A phenylalanine, set on a strand beside an arginine-bearing loop, offers a greasy foothold in a site otherwise rich in charged and polar side chains. It belongs to a DUF1488 domain-containing protein from Hyphomicrobiales, the target of a nanobody that we will mutate step by step.

Target sequence: MMAISFPNTSRSYDPLKRCVRFWGYDSTFEISFYLAEDALQKFSPQPQMDEAVSLSVFDGNRKRIERAAHAAYERQRRSFYMLSKADF

Starting nanobody: EVQLVESGGGLVQAGGSLRLSCAASGFTLSTAYTTWYRQAPGKEREWVAAIDRRGGTTYADSVKGRFTISRDNSKNTVYLQMNSLKPEDTAVYYCNVDRRIGPGEYDDYWGQGTQVTVSS

Structure prediction before any mutation:
């Protein structure tokens, strides 16, 4: 069993930060993750990354994104992470 | 009412240093995620650094080793120490606070920004 899990399948787009938020849990502790637009562009290059496109790309790559989030958490335990294209 | 006030910006020569402050009222910063963003003219707002509720810090690659984010809980203030400043650091710097109000629910607050100008 992994140290961090992702039972909450919610995610949201933040247009000003240009990222998709999602959450992991280490026991009862909520860990915040942001997935930056450059990672979304790496998964599926698009001329525009509006909310609908960003969430669709996120949903199609969720397992890959969660593996990267797990790896980041194992490297250094924090409660907040910004994941970028460099993390994939 | 939650308010965030940035200060400490100004004009500085390349290689110089500035310390930005983000003073909060209406809530306790140690219960929230605090992030510095910056926006240069004609560009999108860019993430710079963050400090989490437990004091863990993260930095954008472009500022690692030069910028340090910290928090003084007694003053309810987050700081951004900016060293070895470059002209490309010229931007309006914004304090952002992300307060958890429930599972997956957050209130998001922004300050008005403070201008940093780095001359060559």
């Amino acid at each position: 069993m992994m140290a961090i899990s992702f039972p909450n399948t919610s995610r949201s787009y933040d247009p000003l930060k240009r990222c998709v938020r999602f959450w992991g849990y280490d026991s009862t502790f909520e860990i915040s993750f942001y997935l930056a637009e450059d990672a979304l562009q790496k998964f599926s290059p698009q001329p525009q990354m509006d909310e609908a496109v960003s969430l669709s790309v996120f949903d199609g790559n969720r397992k890959r994104i969660e593996r990267a989030a797990h790896a980041a958490y194992e490297r250094q335990r924090r409660s907040f992470y910004m994941l970028s294209k460099a993390d994939f | 009412e939650v308010q965030l006030v940035e200060s400490g910006g100004g004009l500085v020569q390349a290689g110089g240093s500035l310390r930005l402050s983000c003073a909060a009222s209406g809530f306790t910063l140690s219960t929230a995620y605090t992030t510095w963003y910056r926006q240069a003219p004609g560009k999108e707002r860019e993430w710079v650094a963050a400090i989490d509720r437990r004091g863990g810090t993260t930095y954008a690659d472009s500022v690692k080793g030069r910028f340090t984010i910290s928090r003084d809980n007694s003053k309810n203030t987050v700081y951004l120490q900016m060293n070895s400043l470059k002209p490309e650091d010229t931007a309006v710097y914004y304090c952002n606070v992300d307060r958890r109000i429930g599972p997956g629910e957050y209130d998001d607050y922004w300050g008005q920004g403070t201008q940093v100008t780095v001359s060559s």

All structures and binding outcomes here are computed, not measured. Numbering is sequential along each chain and follows no antibody scheme.

The nanobody's CDR2 lies against target R78, S79 and F80, the phenylalanine just described. CDR3 reaches target K17, R21, W23 and E30, while framework residues meet target L16, K17, R18 and M82. Each mutant is built from, and compared with, the best design so far.

## Mutant 1: T57S

My prediction is that T57S leaves binding about unchanged. This CDR2 position hydrogen-bonds to target R78 through its backbone, which serine does just as threonine did. The lost methyl group seems dispensable, and T57 stays.

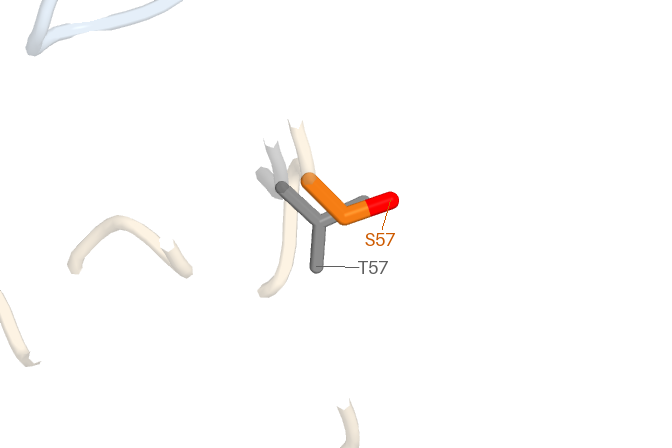
T57S, with no target residue near enough to draw; close-ups show old side chains in gray, new ones in orange and target residues in blue. Dashes in these pictures mark polar contacts in a single prediction; the description keeps to bonds found in a majority of the models.

## Mutant 2: G56D+T58L

The predicted effect of G56D+T58L is improved target engagement. In CDR2, G56 had no steady contact, whereas aspartate brushes target R77, R78 and F80. Leucine keeps threonine's packing against target R78 and adds F80. Negative charge near arginines and a hydrocarbon against an aromatic ring both make sense, though their contributions cannot be separated. Both are carried forward.

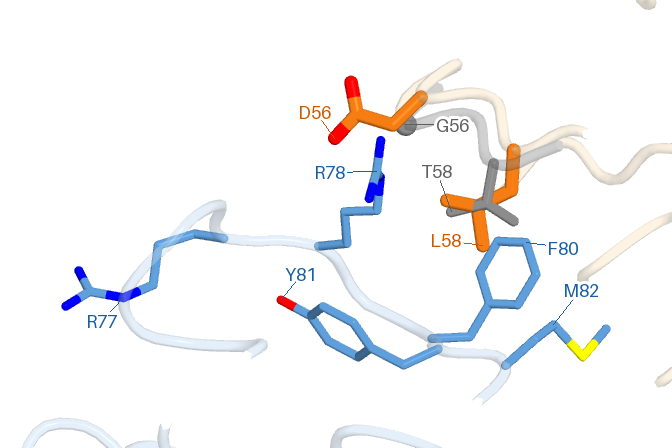
G56D+T58L beside target R77, R78 and F80.

## Mutant 3: Y106V

Once Y106V is introduced, the modelled interaction weakens sharply. The CDR3 tyrosine rests against target R21 and W23 and hydrogen-bonds to E30 and S32. Valine, short and without a hydroxyl, only grazes target S12 and R21. Nearby binder G104 also loses its backbone bond to target E30, suggesting that the tyrosine steadies the loop. Y106 stays.

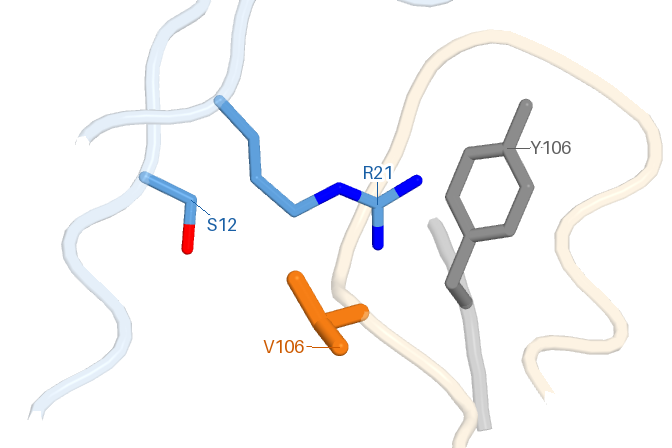
Y106V with target S12 and R21, the old binder overlaid on the new pose.

## Mutant 4: R53M+L58V

The binder with R53M+L58V is predicted to underperform the best design so far. Methionine gives up a light contact with target E30 and the positive charge that complemented it. Valine still meets target R78 and F80, but has less surface to offer than leucine. Either CDR2 change could be responsible, and neither is kept.

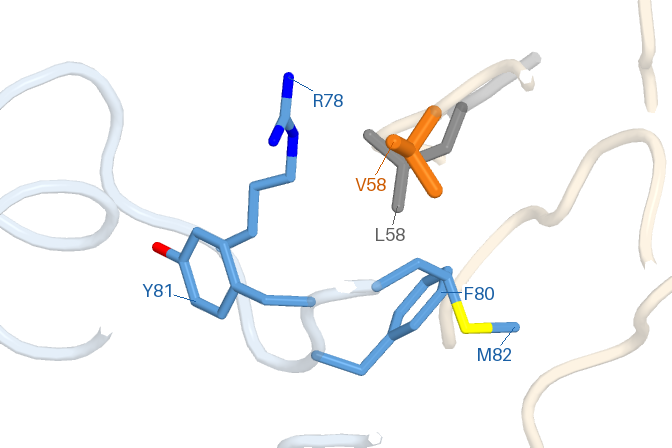
L58V among target R78, F80, Y81 and M82.

## Mutant 5: T57I

With T57I, the computed interaction is reinforced. The backbone bond to target R78 is unchanged, so local contacts do not explain the gain. Elsewhere, binder Y33 gains a hydrogen bond to target S32, binder E44 a salt bridge to target R18, and binder L58 a contact with target Y81. Isoleucine may subtly reseat the loop, and it is adopted.

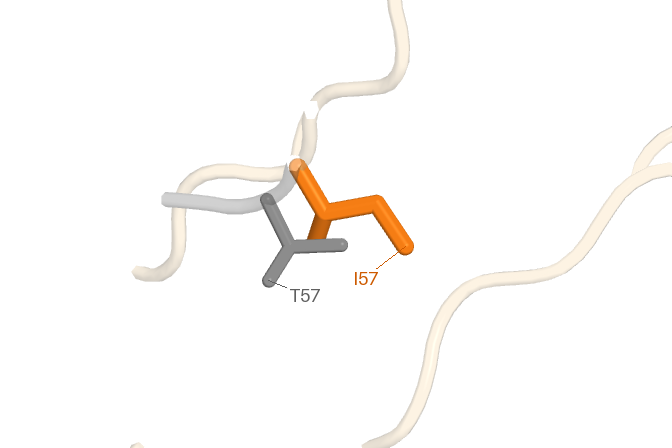
T57I, with no target residue close enough to draw.

## Mutant 6: D52E

The D52E variant is predicted to bind less avidly than the best design so far. Glutamate preserves this CDR2 position's hydrogen bond to target S79 and its contact with F80, and adds packing against S79. Binder D56 even gains a salt bridge to target R78. These contacts do not account for the decline. D52 stays.

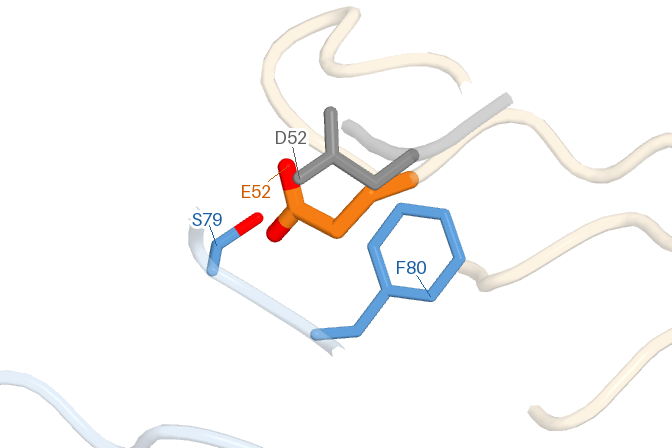
D52E beside target S79 and F80.

## Mutant 7: T28S

I expect T28S to leave binding much as it is. Neither residue at this CDR1 position makes steady contact with the target. Binder R100 loses its packing against target E30, apparently at little cost. T28 is retained.

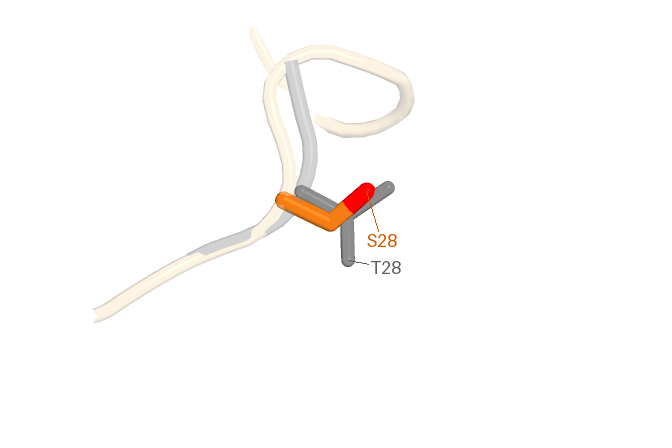
T28S, with no target residue within drawing range.

## Mutant 8: G104K

For G104K, predicted target engagement is greatly reduced. The CDR3 glycine hydrogen-bonds to target E30 through its backbone, while lysine finds no steady partner. Binder Y106 also loses its hydrogen bonds to target E30 and S32, although binder R100 picks up target W23 and Y25. Glycine probably permits a loop shape that bulkier residues resist, and it stays.

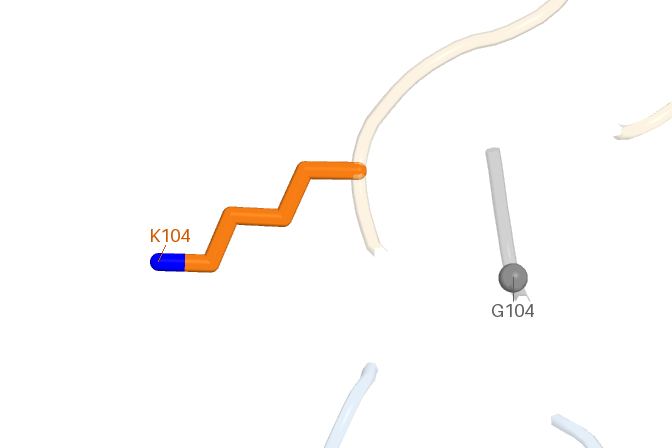
G104K, with the old binder overlaid on the new pose and no target residue close enough to draw.

## Mutant 9: D52T

Once D52T is in place, predicted binding falls steeply. Aspartate hydrogen-bonded to target S79 and lay against F80, but the threonine mutant cannot be placed reliably on the target. A neutral, branched side chain may be a poor substitute for the carboxylate. It is discarded.

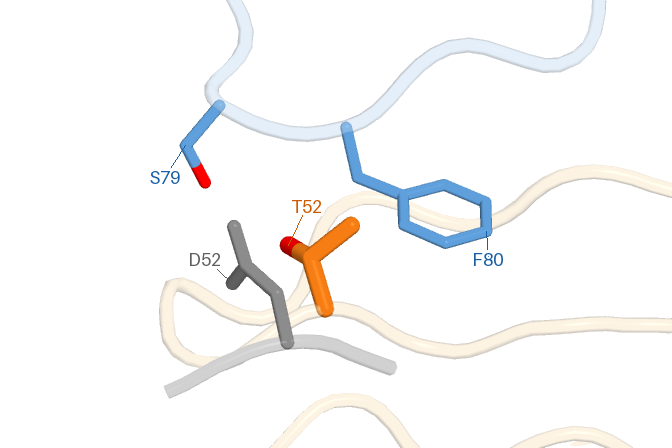
D52T with target S79 and F80.

## Mutant 10: A50V+L58M

The binder carrying A50V+L58M is expected to fall short of the best design so far. Valine touches target F80 as alanine did, and methionine adds target M82 to leucine's contacts with R78, F80 and Y81. Crowding or methionine's flexibility might cost something, but the contacts show no clear cause. Both mutations are dropped.

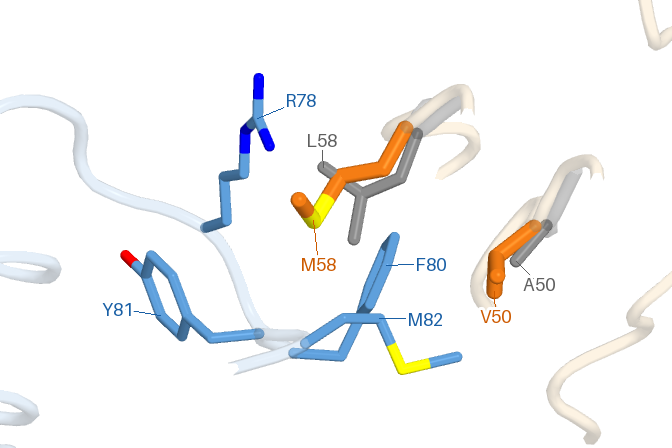
A50V+L58M around target R78, F80, Y81 and M82.

## Mutant 11: D98E

D98E reinforces the modelled interaction. This CDR3 acid keeps its salt bridges to target K17 and R21 and its hydrogen bond to Y34, and now also packs against that ring. The extra methylene plausibly improves the fit, even though binder Y33 loses contact with target S32. E98 is carried forward.

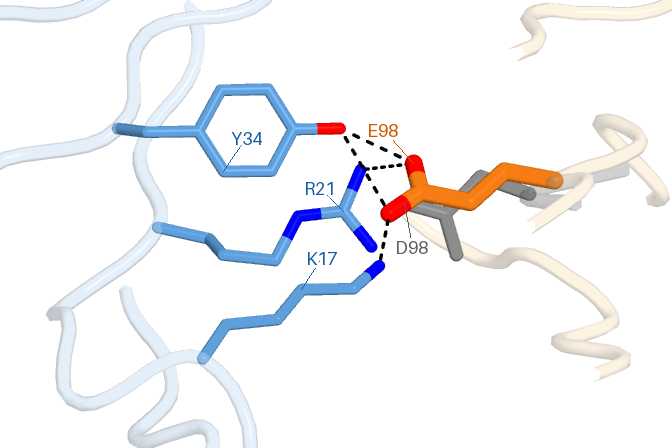
D98E with target K17, R21 and Y34.

## Mutant 12: L58W+G104F+Y106M

The L58W+G104F+Y106M variant is predicted to bind far less avidly, and no trustworthy pose emerges. It enlarges the leucine lying against target F80 and replaces two CDR3 residues that hydrogen-bond to target E30. Single mutations at binder positions 104 and 106 were already costly, so tryptophan cannot be judged separately. None is kept.

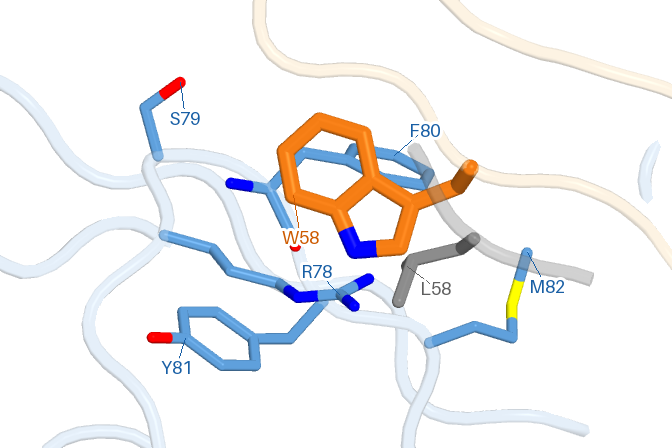
L58W near target R78, F80, Y81 and M82.

## Mutant 13: G104L+Y106I

I predict that G104L+Y106I weakens binding. Isoleucine maintains tyrosine's packing against target R21 and W23, but cannot make its hydrogen bonds to E30 and S32. Leucine loses glycine's backbone bond to target E30 and merely skims R11. Hydrophobic contact alone appears insufficient here, and the pair is rejected.

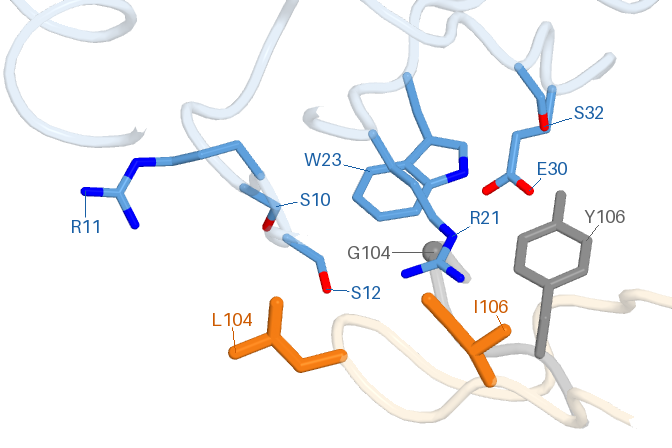
G104L+Y106I near target R11, R21, W23, E30 and S32.

## Mutant 14: Y33N+D52E+E105K

The computed effect of Y33N+D52E+E105K is improved engagement. In CDR1, asparagine trades tyrosine's packing on target F80 for light contacts with R21, S32 and Y34. E52 again adds packing against target S79, while CDR3 position 105 has no steady contact before or after. Binder R54 gains target F29 and the E30 backbone, and binder D56 forms a salt bridge to target R78.

D52E alone was unfavorable, so context matters: removing the tyrosine may make room for glutamate, or the other mutations may simply outweigh its cost. All three are carried forward.

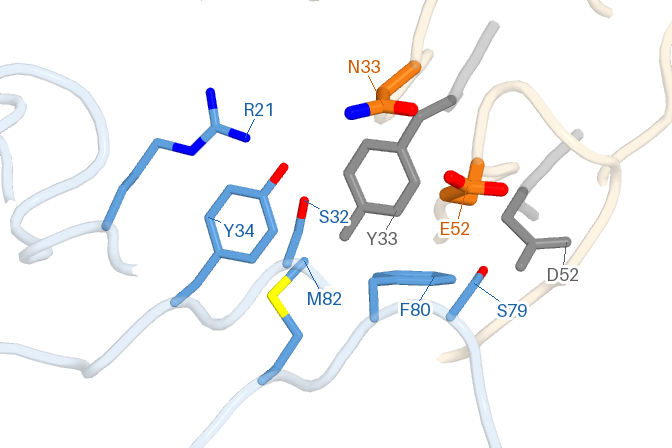
Y33N+D52E with target R21, S32, Y34, S79 and F80.

## Mutant 15: D56S+K105L

Once D56S+K105L is introduced, the predicted interaction becomes much weaker. D56 packs against target R78 and F80, pairs with the R78 charge and hydrogen-bonds to the S79 backbone. Serine offers only a hydrogen bond to target R78, and binder R54 loses target F29 and E30. With position 105 still lacking steady contact, serine is the likelier cause, though it is not isolated. Neither is kept.

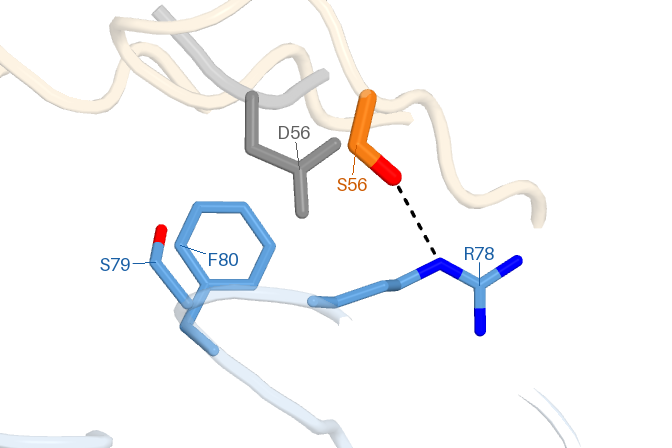
D56S beside target R78, S79 and F80.

## Mutant 16: R54Y+N96Y

The binder with R54Y+N96Y is predicted to trail the best design so far by a wide margin. In CDR2, Y54 retains target F29 and adds S79, but loses arginine's bond to the E30 backbone. In CDR3, Y96 forfeits asparagine's hydrogen bond to target K17, and nearby framework contacts rearrange. Either lost polar link could matter, and both original residues stay.

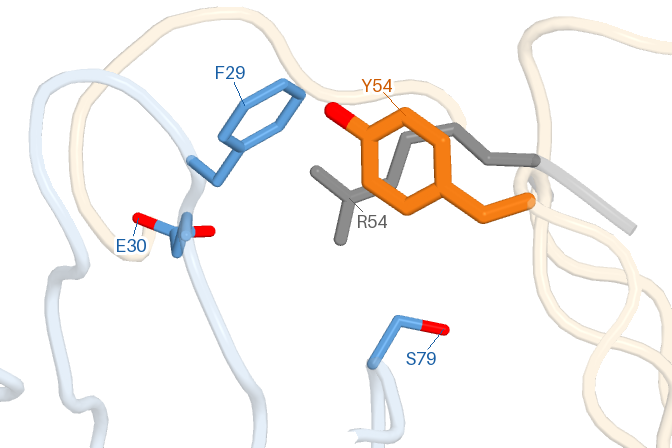
R54Y near target F29, E30 and S79.

## Mutant 17: D56P+L58P

With D56P+L58P, the modelled interaction is undermined and the pose shifts. P56 replaces aspartate's salt bridge and packing with a backbone bond to target R78. P58 leaves target F80 and M82 and only brushes Q76. Two rigid prolines probably reshape CDR2, and they are not adopted.

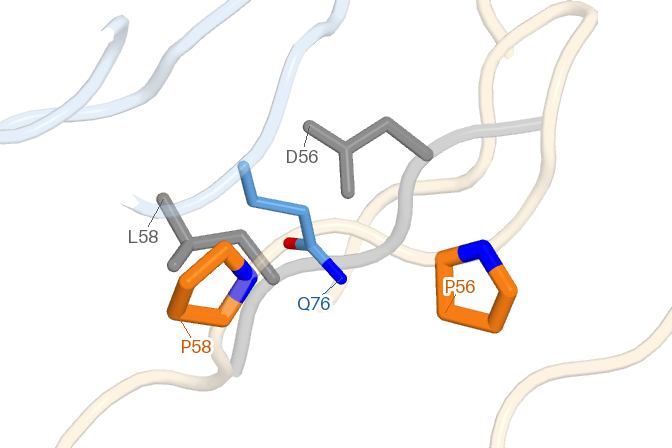
D56P+L58P near target Q76, the old binder overlaid on the new pose.

## What this target wants

The best design overall is mutant 14, carrying Y33N+D52E+G56D+T57I+T58L+D98E+E105K. It is predicted to bind far better than the starting nanobody, with a confidently modelled interface.

Final nanobody: EVQLVESGGGLVQAGGSLRLSCAASGFTLSTANTTWYRQAPGKEREWVAAIERRGDILYADSVKGRFTISRDNSKNTVYLQMNSLKPEDTAVYYCNVERRIGPGKYDDYWGQGTQVTVSS

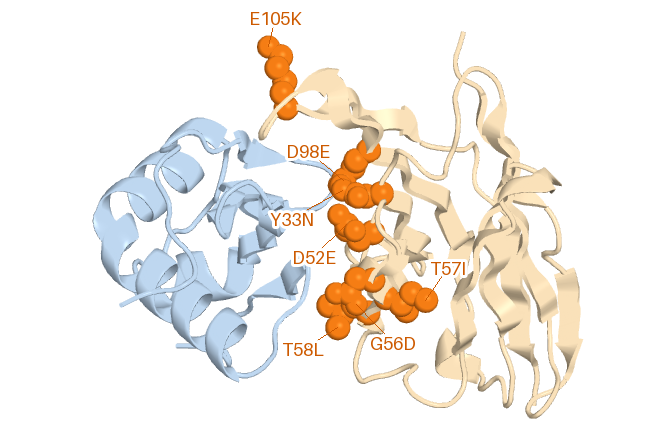
The final complex, with the target in pale blue, the binder in pale orange and mutated side chains as orange spheres.

In CDR2, the predictions favor an acid at binder position 52 for target S79, aspartate at 56 for target R78, and leucine at 58 against target F80. Isoleucine is preferred at 57, although only its backbone bonds to the target. The preferred length of the acid at 52 may depend on its neighbors. Binder R53 and R54 supply polar links to target E30.

In CDR3, they favor glutamate at 98, bridging target K17 and R21 while touching Y34. They also favor keeping G104 and Y106, which together engage target E30, with the tyrosine ring against R21 and W23. Binder N96 contributes a hydrogen bond to target K17.

The changes to avoid are replacing G104 or Y106, putting threonine at 52, and probably removing the charge at 56 or placing prolines at 56 and 58. Extra contacts alone do not ensure better predicted binding, so judge each mutation in the design that will carry it.